Researcher: The target is a DUF6881 domain-containing protein from Actinomycetes. Its site mixes acidic loops, a few lysines and hydrophobic side chains, so a binder has to cover greasy surface without stranding charges away from water.

The target sequence is: MKYIKVLWKHDFENEPVLIYSEIGDDGYESRKVEVYRDGRHDFADEGGSSSGSTVLGEKPVPDLQSIADQGEFSPELIDLEEFERVWSRAHR

The starting nanobody is: QLQLVESGGGLVQAGGSMRLSCAASRNVSNFEMGWHRQAPGKQRELVAKIIGGEAKYADSVKGRFTISRDNTKNTVYLQMNSLKVEDTAVYYCAAQDKDYFRIYWGQGTQVTVSS

Folding the sequences together gives this model.
């Protein structure tokens, strides 16, 4: 399991600004949280549970350098504890 | 995976208008679509982008250019009015899939504005 946090740099009002992903050893997302400008947290998981319009990716997540090369994204590795905090926030 | 094909570029006189089209090979309704341009000797720059009906523009083109999309045709457009010589560039269509952190580029179409 690997955990990432992606800052999405944009000026849109209604798109997420932070994207948190739990990534399995096969490179696919198993859980995701999207955080919006107003602080809303939306989620998705493998079991098909979700809130808002958040969906899991249907393709392997690229490596961090490939994500960072897309100028709107700023990725970083995070630990399980940080992911679990935002996951719990999304289920409040 | 996803192919983007630009069309509509060419030669136009300053003050004129031109419409670029970008056809996507599959559904892109949930993508951020955009136009970028690269003039000779310059870095590629954002011109316009659109997602969820919300459009944003570079300051240099505000009021002159309009981005729009037709999701039923998987096509995004750039209407360019009041063209200036400094708008001369290769214009690239971009599609960014925020859900999978992937960006796709077209091959570009040349726009040349003559005085």
């Amino acid at each position: 399991m690997k955990y990432i946090k992606v800052l999405w740099k944009h000026d849109f009002e209604n798109e997420p600004v932070l994207i948190y992903s739990e990534i399995g050893d096969d490179g696919y997302e198993s859980r995701k949280v999207e955080v919006y400008r107003d602080g809303r947290h939306d989620f998705a998981d493998e079991g098909g549970s979700s809130s808002g319009s958040t969906v899991l990716g249907e393709k392997p997540v690229p490596d961090l350098q490939s994500i960072a090369d897309q100028g709107e994204f700023s990725p970083e590795l995070i630990d399980l504890e940080e992911f679990e905090r935002v996951w719990s926030r999304a289920h409040r | 995976q996803l192919q983007l094909v630009e069309s509509g570029g060419g030669l136009v006189q300053a003050g004129g208008s031109m419409r670029l089209s970008c056809a996507a090979s599959r559904n892109v309704s949930n993508f951020e679509m955009g136009w970028h341009r690269q003039a000779p000797g310059k870095q590629r720059e954002l011109v316009a982008k659109i997602i969820g009906g919300e459009a944003k523009y570079a300051d240099s083109v505000k009021g002159r250019f309009t981005i729009s999309r037709d999701n039923t045709k998987n096509t995004v457009y750039l209407q360019m009015n009041s063209l200036k010589v400094e708008d001369t560039a290769v214009y690239y269509c971009a599609a960014q899939d925020k859900d999978y952190f992937r960006i796709y580029w077209g091959q570009g179409t040349q726009v040349t504005v003559s005085s």

Modeller: Every structure and outcome here is predicted, and none rests on a binding measurement. Numbering is sequential along each chain, with no antibody scheme. The starting design is our current lead, with CDR2 against the target loop around F12, and CDR3 reaching from target E34 to Q70.

Researcher: If we edit the binder from K to H at position 56 and R to Y at position 102, do we lose affinity?

Modeller: Yes, predicted affinity falls. In the current lead, K56 of CDR2 rests against target D11 and F12, while R102 of CDR3 touches target P62 and hydrogen-bonds to the P60 backbone. The candidate has no reliable pose. Losing positive charge against an acidic target may hurt, but neither edit is isolated.

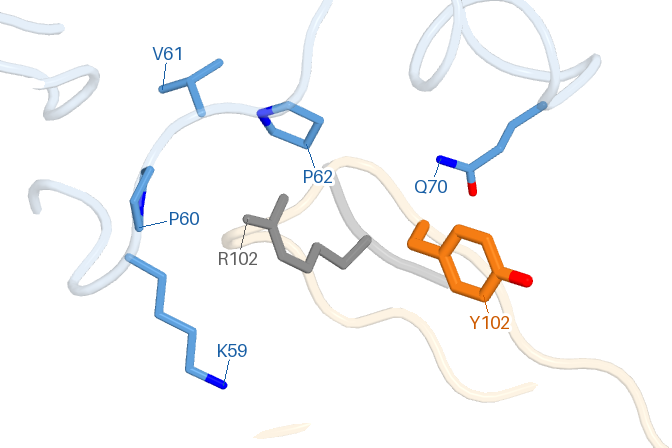
R to Y at position 102 near target K59, P60 and P62, with the old side chain gray, the new one orange and target residues blue. Here and below, any dashes link polar atoms that lie close in one sampled model; the discussion ignores those that don't recur across predictions.

Researcher: Would you expect I to V at both positions 50 and 51 to destabilise the complex?

Modeller: Yes, it is likely destabilised. In CDR2, I50 only grazes target F12, whereas I51 lies against F12 and E15. Valine is a carbon shorter and may cover that loop less well, though the new contacts are uncertain.

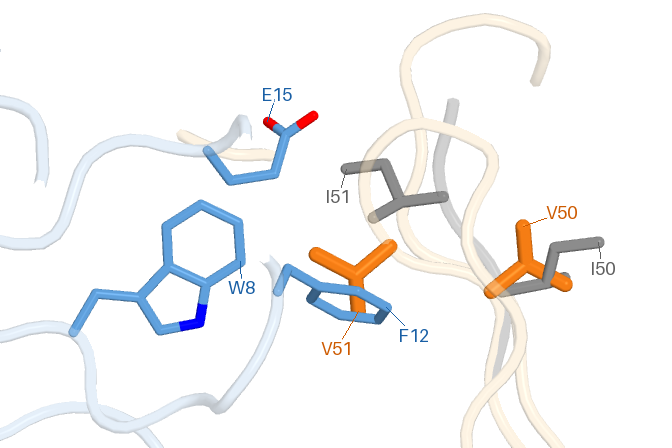
I to V at positions 50 and 51, laid onto the earlier design's pose, with target W8, F12 and E15.

Researcher: How is the thermodynamic favourability of binding affected by I to V at position 51 alone?

Modeller: It is predicted to go down, so this edit is harmful by itself. The candidate cannot be placed confidently, but I infer that isoleucine's extra reach towards target F12 and E15 matters.

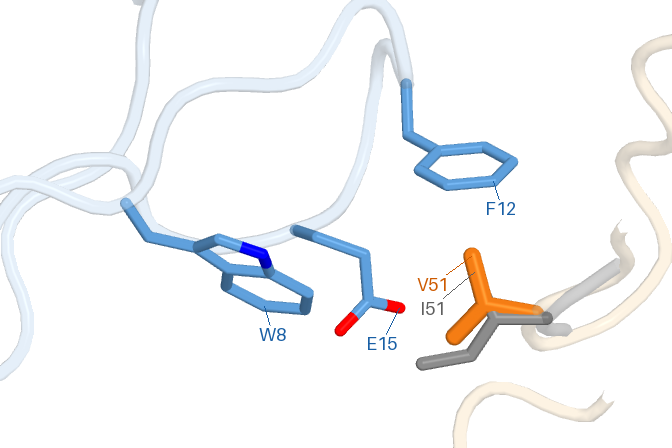
I to V at position 51, with target W8, F12 and E15.

Researcher: Do we lose affinity with K to I at position 98 and F to V at position 101?

Modeller: Yes, predicted affinity falls sharply. In CDR3, K98 lies against target W8 and forms a salt bridge with E34. Binder F101 sits in a hydrophobic pocket of target V6, I19, V61, P62, I67 and F73. No dependable pose emerges, but isoleucine cannot form the bridge and valine may underfill the pocket.

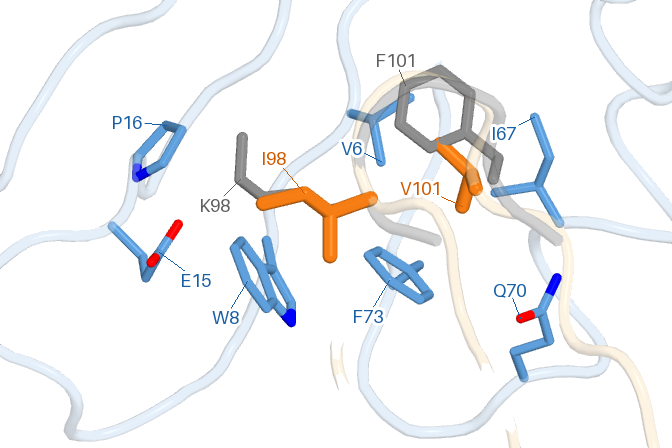
K to I at position 98 and F to V at position 101, with target W8, I67 and F73.

Researcher: Would D to N at position 99 and Y to W at position 104 destabilise the complex?

Modeller: No, it is likely stabilised, and this becomes the current lead. Binder D99 bonds to target K32 through its backbone but sits near the like-charged E34. Neutral N99 still hydrogen-bonds to K32, without that repulsion. Binder W104 gives up tyrosine's bond to target K59 and finds no steady partner, and binder F101 loses a backbone bond to target Q70. Charge relief is a plausible cause, though the edits come together.

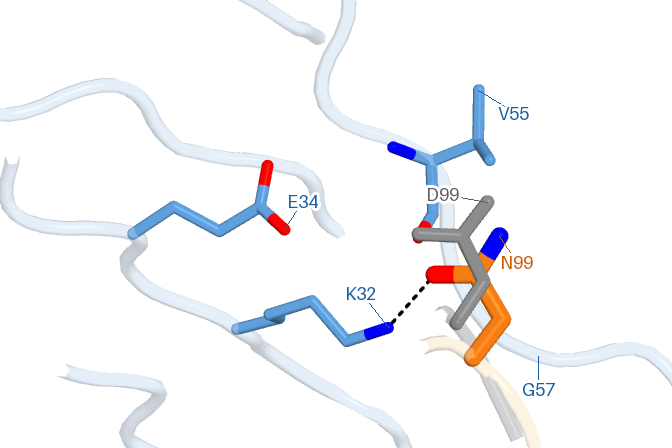
D to N at position 99, with target K32, E34 and V55.

Researcher: What happens to the favourability of binding with Y to R at position 100 and F to I at position 101?

Modeller: It drops steeply in the prediction. Binder Y100 leans on target K59, where arginine could be repelled, and isoleucine, branched near its backbone, may fit the pocket poorly in place of F101. Without a trustworthy pose, both remain guesses.

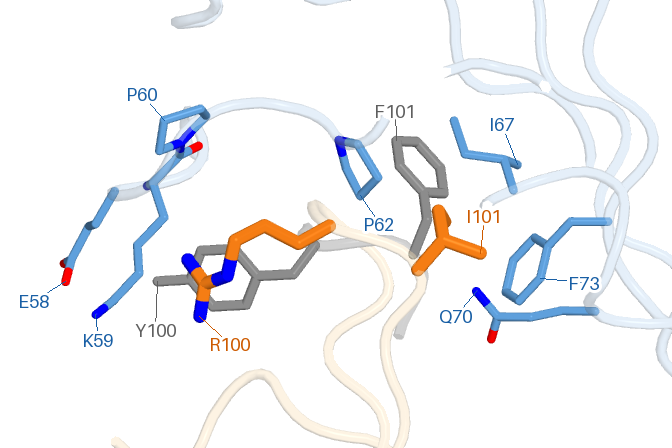
Y to R at position 100 and F to I at position 101, with target K59, I67 and F73.

Researcher: If we make E to R at position 54 and K to Y at position 56, do we lose affinity?

Modeller: Yes, a large loss is predicted. Binder E54 hydrogen-bonds to the target backbone at E13 and N14, binder K56 does so at D11, and both touch F12. The new arrangement is unresolved, but arginine's side chain cannot accept hydrogen bonds as glutamate's does, which may outweigh its attraction to an acidic loop.

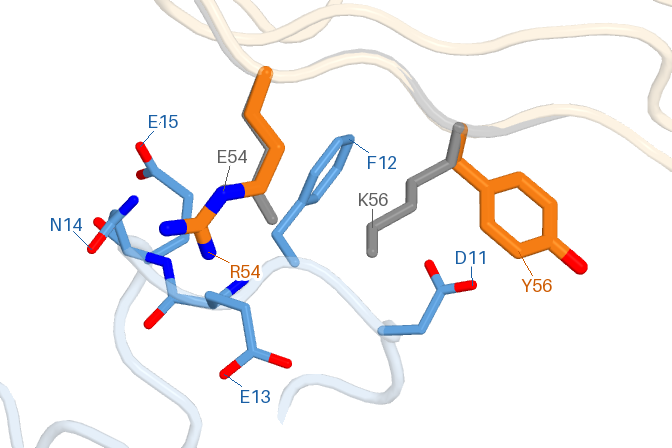
E to R at position 54 and K to Y at position 56, laid onto the earlier design's pose, with target D11 through E15.

Researcher: Would you expect F to L at position 101 to destabilise the complex?

Modeller: Yes, it is likely destabilised. Leucine leaves the pocket for target K59, while binder Y100 moves from K59 to target V6 and I19. Binder I103 loses its backbone bond to target Q70. The loop appears to rearrange, and a new salt bridge from binder K98 to target E15 seemingly fails to compensate.

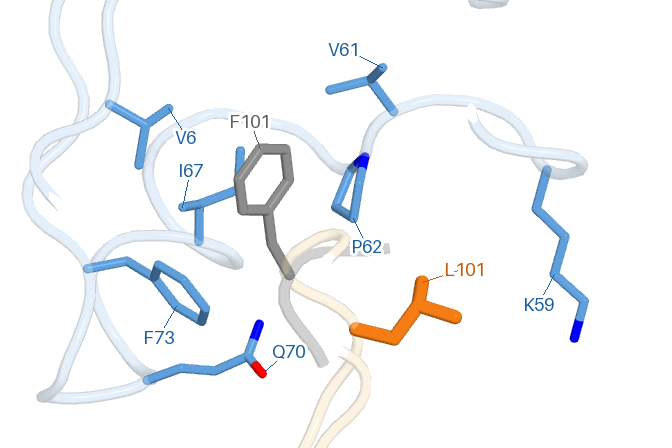
F to L at position 101, with target V6, K59, I67 and F73.

Researcher: How does binding favourability respond to E to T at position 54 and K to Y at position 98?

Modeller: It is predicted to fall a long way. Threonine may be too short for glutamate's bonds to the target backbone, and tyrosine cannot replace lysine's salt bridge with target E34. No convincing pose shows which matters more.

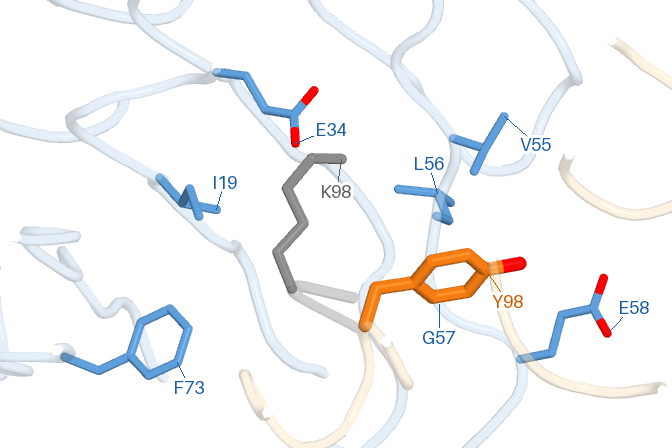
K to Y at position 98, with target I19, E34 and V55.

Researcher: Do Y to D at position 100 and I to T at position 103 cost us affinity?

Modeller: No, a gain is predicted, and both edits enter the current lead. Where tyrosine simply rests on target K59, aspartate touches G57 and K59 and hydrogen-bonds to the backbone of E58 and K59. Binder T103 keeps isoleucine's backbone bond to target Q70 and adds another hydrogen bond to it. Both seem to supply polar partners, so either may contribute.

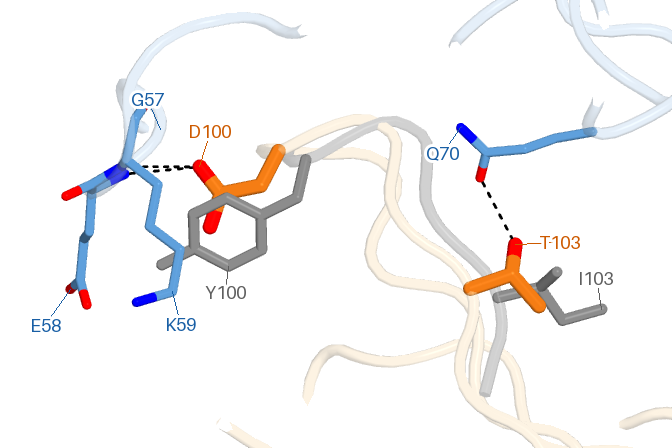
Y to D at position 100 and I to T at position 103, with target G57, E58, K59 and Q70.

Researcher: Would E to A at position 54 and D to L at position 100 destabilise the complex?

Modeller: Yes, likely by a lot. Alanine still touches target F12 and leucine touches target K59, but the bonds to the backbone of both target loops vanish. Binder K49 also loses its salt bridge with target E72. Nonpolar contact seems a poor substitute for these carboxylates.

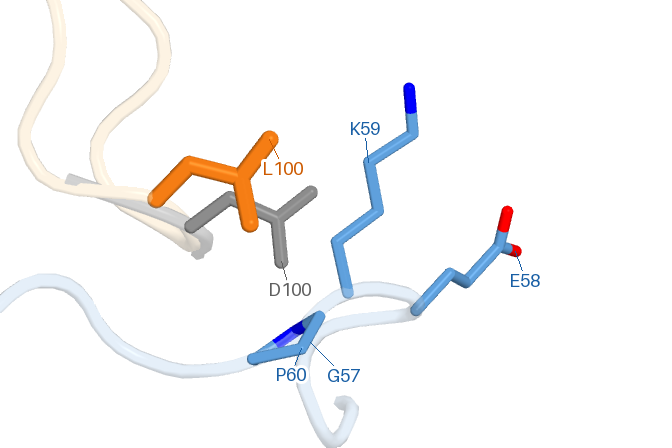
D to L at position 100, with target G57, E58 and K59.

Researcher: How is the favourability of binding affected by K to M at position 49?

Modeller: It goes down greatly in the prediction. This CDR2 lysine forms salt bridges with target D11 and E72 and touches F12. Methionine, similar in size, keeps only the F12 contact, which points to the charge as the important feature. Binder E32 and E54 also lose some packing.

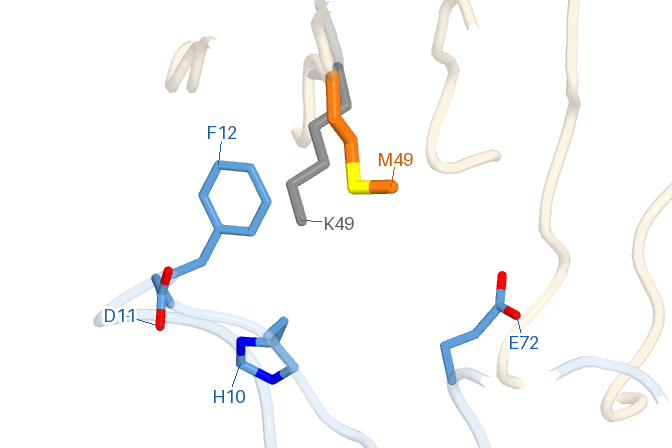
K to M at position 49, with target D11, F12 and E72.

Researcher: If we make N to E at position 99 and R to W at position 102, do we lose affinity?

Modeller: Yes, modelled affinity falls heavily. Position 99 trades its backbone bond to target K32 for contact with K59. Tryptophan keeps the backbone bond to target Q70 but loses arginine's hold on K59, P60 and P62. Restoring an acid near target E34 may displace the loop, though either edit could be responsible.

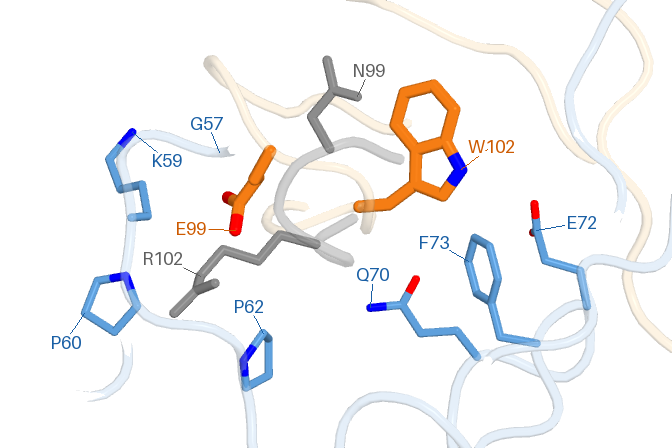
N to E at position 99 and R to W at position 102, with target K59, P60, P62 and Q70.

Researcher: Would you expect E to Q at position 32 to destabilise the complex?

Modeller: No, stability likely stays about the same, and the edit is not kept. This CDR1 residue still touches target F12 and swaps repulsion from E72 for a hydrogen bond. Lost bonds from binder Q96 to target W8 and binder R102 to target Q70 may offset that.

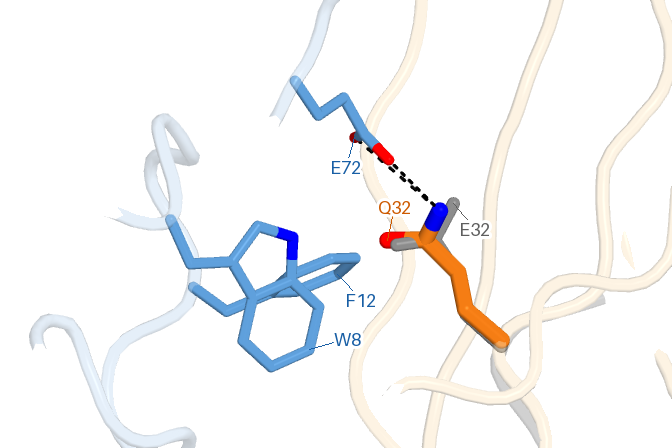
E to Q at position 32, with target W8, F12 and E72.

Researcher: How does F to L at position 101 affect binding favourability in the current lead, with D100 and T103 present?

Modeller: It is predicted to go up, making this candidate the current lead. Leucine now stays against target P62, I67 and F73 and keeps the backbone bond to Q70, though it lacks phenylalanine's reach to V6, I19 and V61. Perhaps binder D100 and T103 hold the loop in place, with no Y100 to compete for the pocket. The contacts do not explain why leucine surpasses phenylalanine.

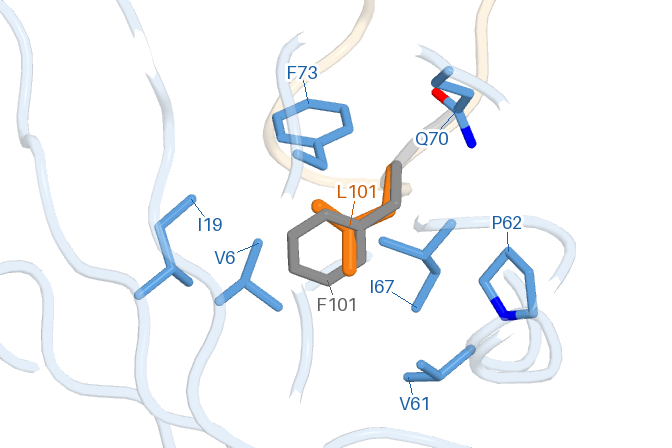
F to L at position 101, with target P62, I67, Q70 and F73.

Researcher: Do we lose affinity with R to W at position 26?

Modeller: No, predicted affinity is about the same. Neither residue makes a lasting target contact from this CDR1 position, and the current lead stands.

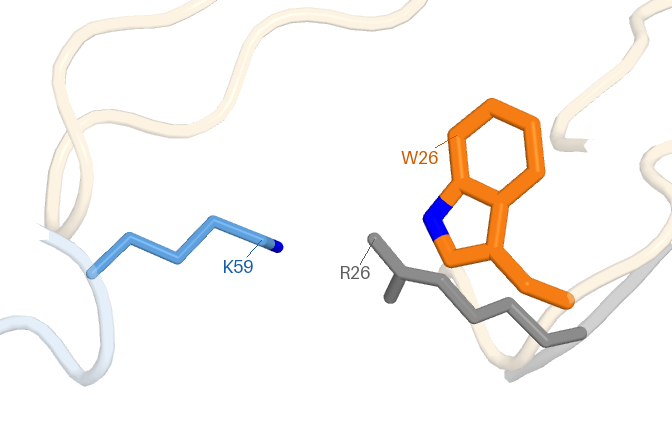
R to W at position 26, with target K59.

Researcher: Would R to W at position 102 and W to Y at position 104 destabilise the complex?

Modeller: Yes, it is likely destabilised. Binder W102 retains target P62 and Q70 but loses the K59 contact and the bond to the P60 backbone. Binder Y104 only brushes target K59, where tryptophan has no steady contact. Binder Q1 and Q96 gain hydrogen bonds, but D100 and L101 lose contacts. I suspect the missing arginine, although it is not isolated.

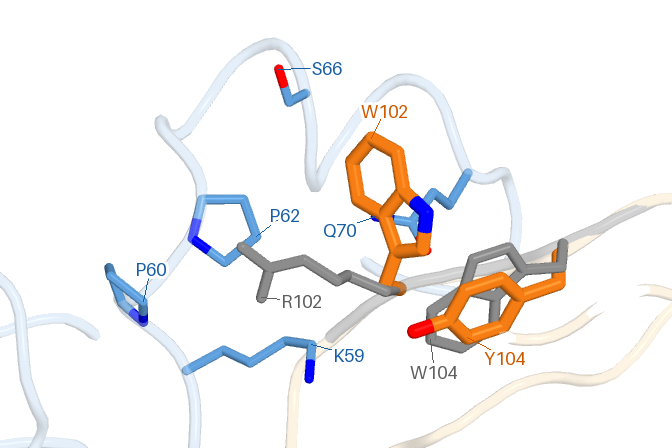
R to W at position 102 and W to Y at position 104, with target K59, P60, P62 and Q70.

Researcher: How is the favourability of binding affected by I to F at position 50?

Modeller: A large drop is predicted. Isoleucine hardly meets target F12 and the candidate has no credible pose, so contacts do not explain it. A bulky ring might disturb the nanobody's own packing beneath CDR2.

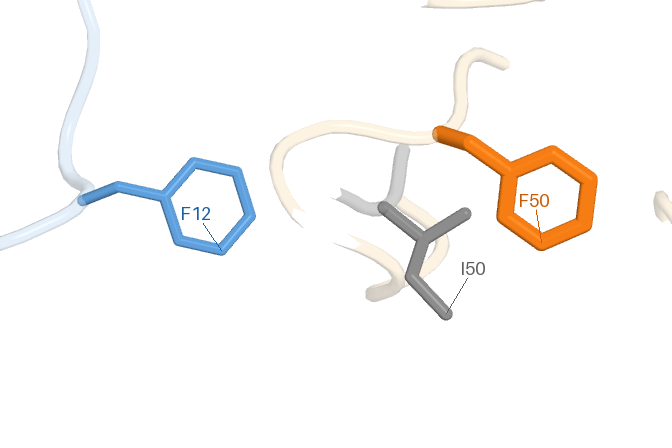
I to F at position 50, with target F12.

Researcher: Which design is best overall?

Modeller: The current lead, predicted to bind far better than the start, with a confidently modelled interface. It carries D to N at position 99, Y to D at position 100, F to L at position 101, I to T at position 103 and Y to W at position 104.

Its sequence is: QLQLVESGGGLVQAGGSMRLSCAASRNVSNFEMGWHRQAPGKQRELVAKIIGGEAKYADSVKGRFTISRDNTKNTVYLQMNSLKVEDTAVYYCAAQDKNDLRTWWGQGTQVTVSS

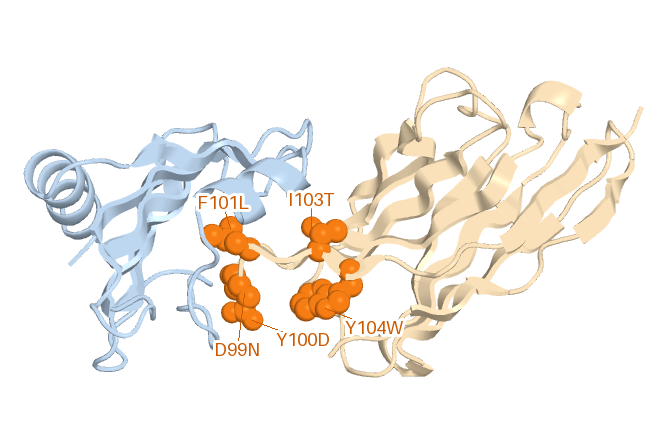
The whole final complex, with the target pale blue, the binder pale orange and side chains that differ from the start as orange spheres.

Researcher: What does this target want from a binder?

Modeller: The predictions favour preserving CDR2 around target F12: a positive K49 for target D11 and E72, isoleucine at binder position 51, and probably binder E54 and K56 for the loop's backbone.

In CDR3, mostly on evidence from paired edits, they favour lysine at 98 for target E34, a neutral amide at 99, aspartate at 100 for the backbone of target E58 and K59, arginine at 102 for the P60 backbone, and threonine at 103 for target Q70. Position 101 suits a hydrophobic side chain, with leucine preferred to phenylalanine only in the design carrying D100 and T103.

They disfavour bulk at position 50, removing salt bridges, and trading hydrogen bonds to the target's backbone for nonpolar contact.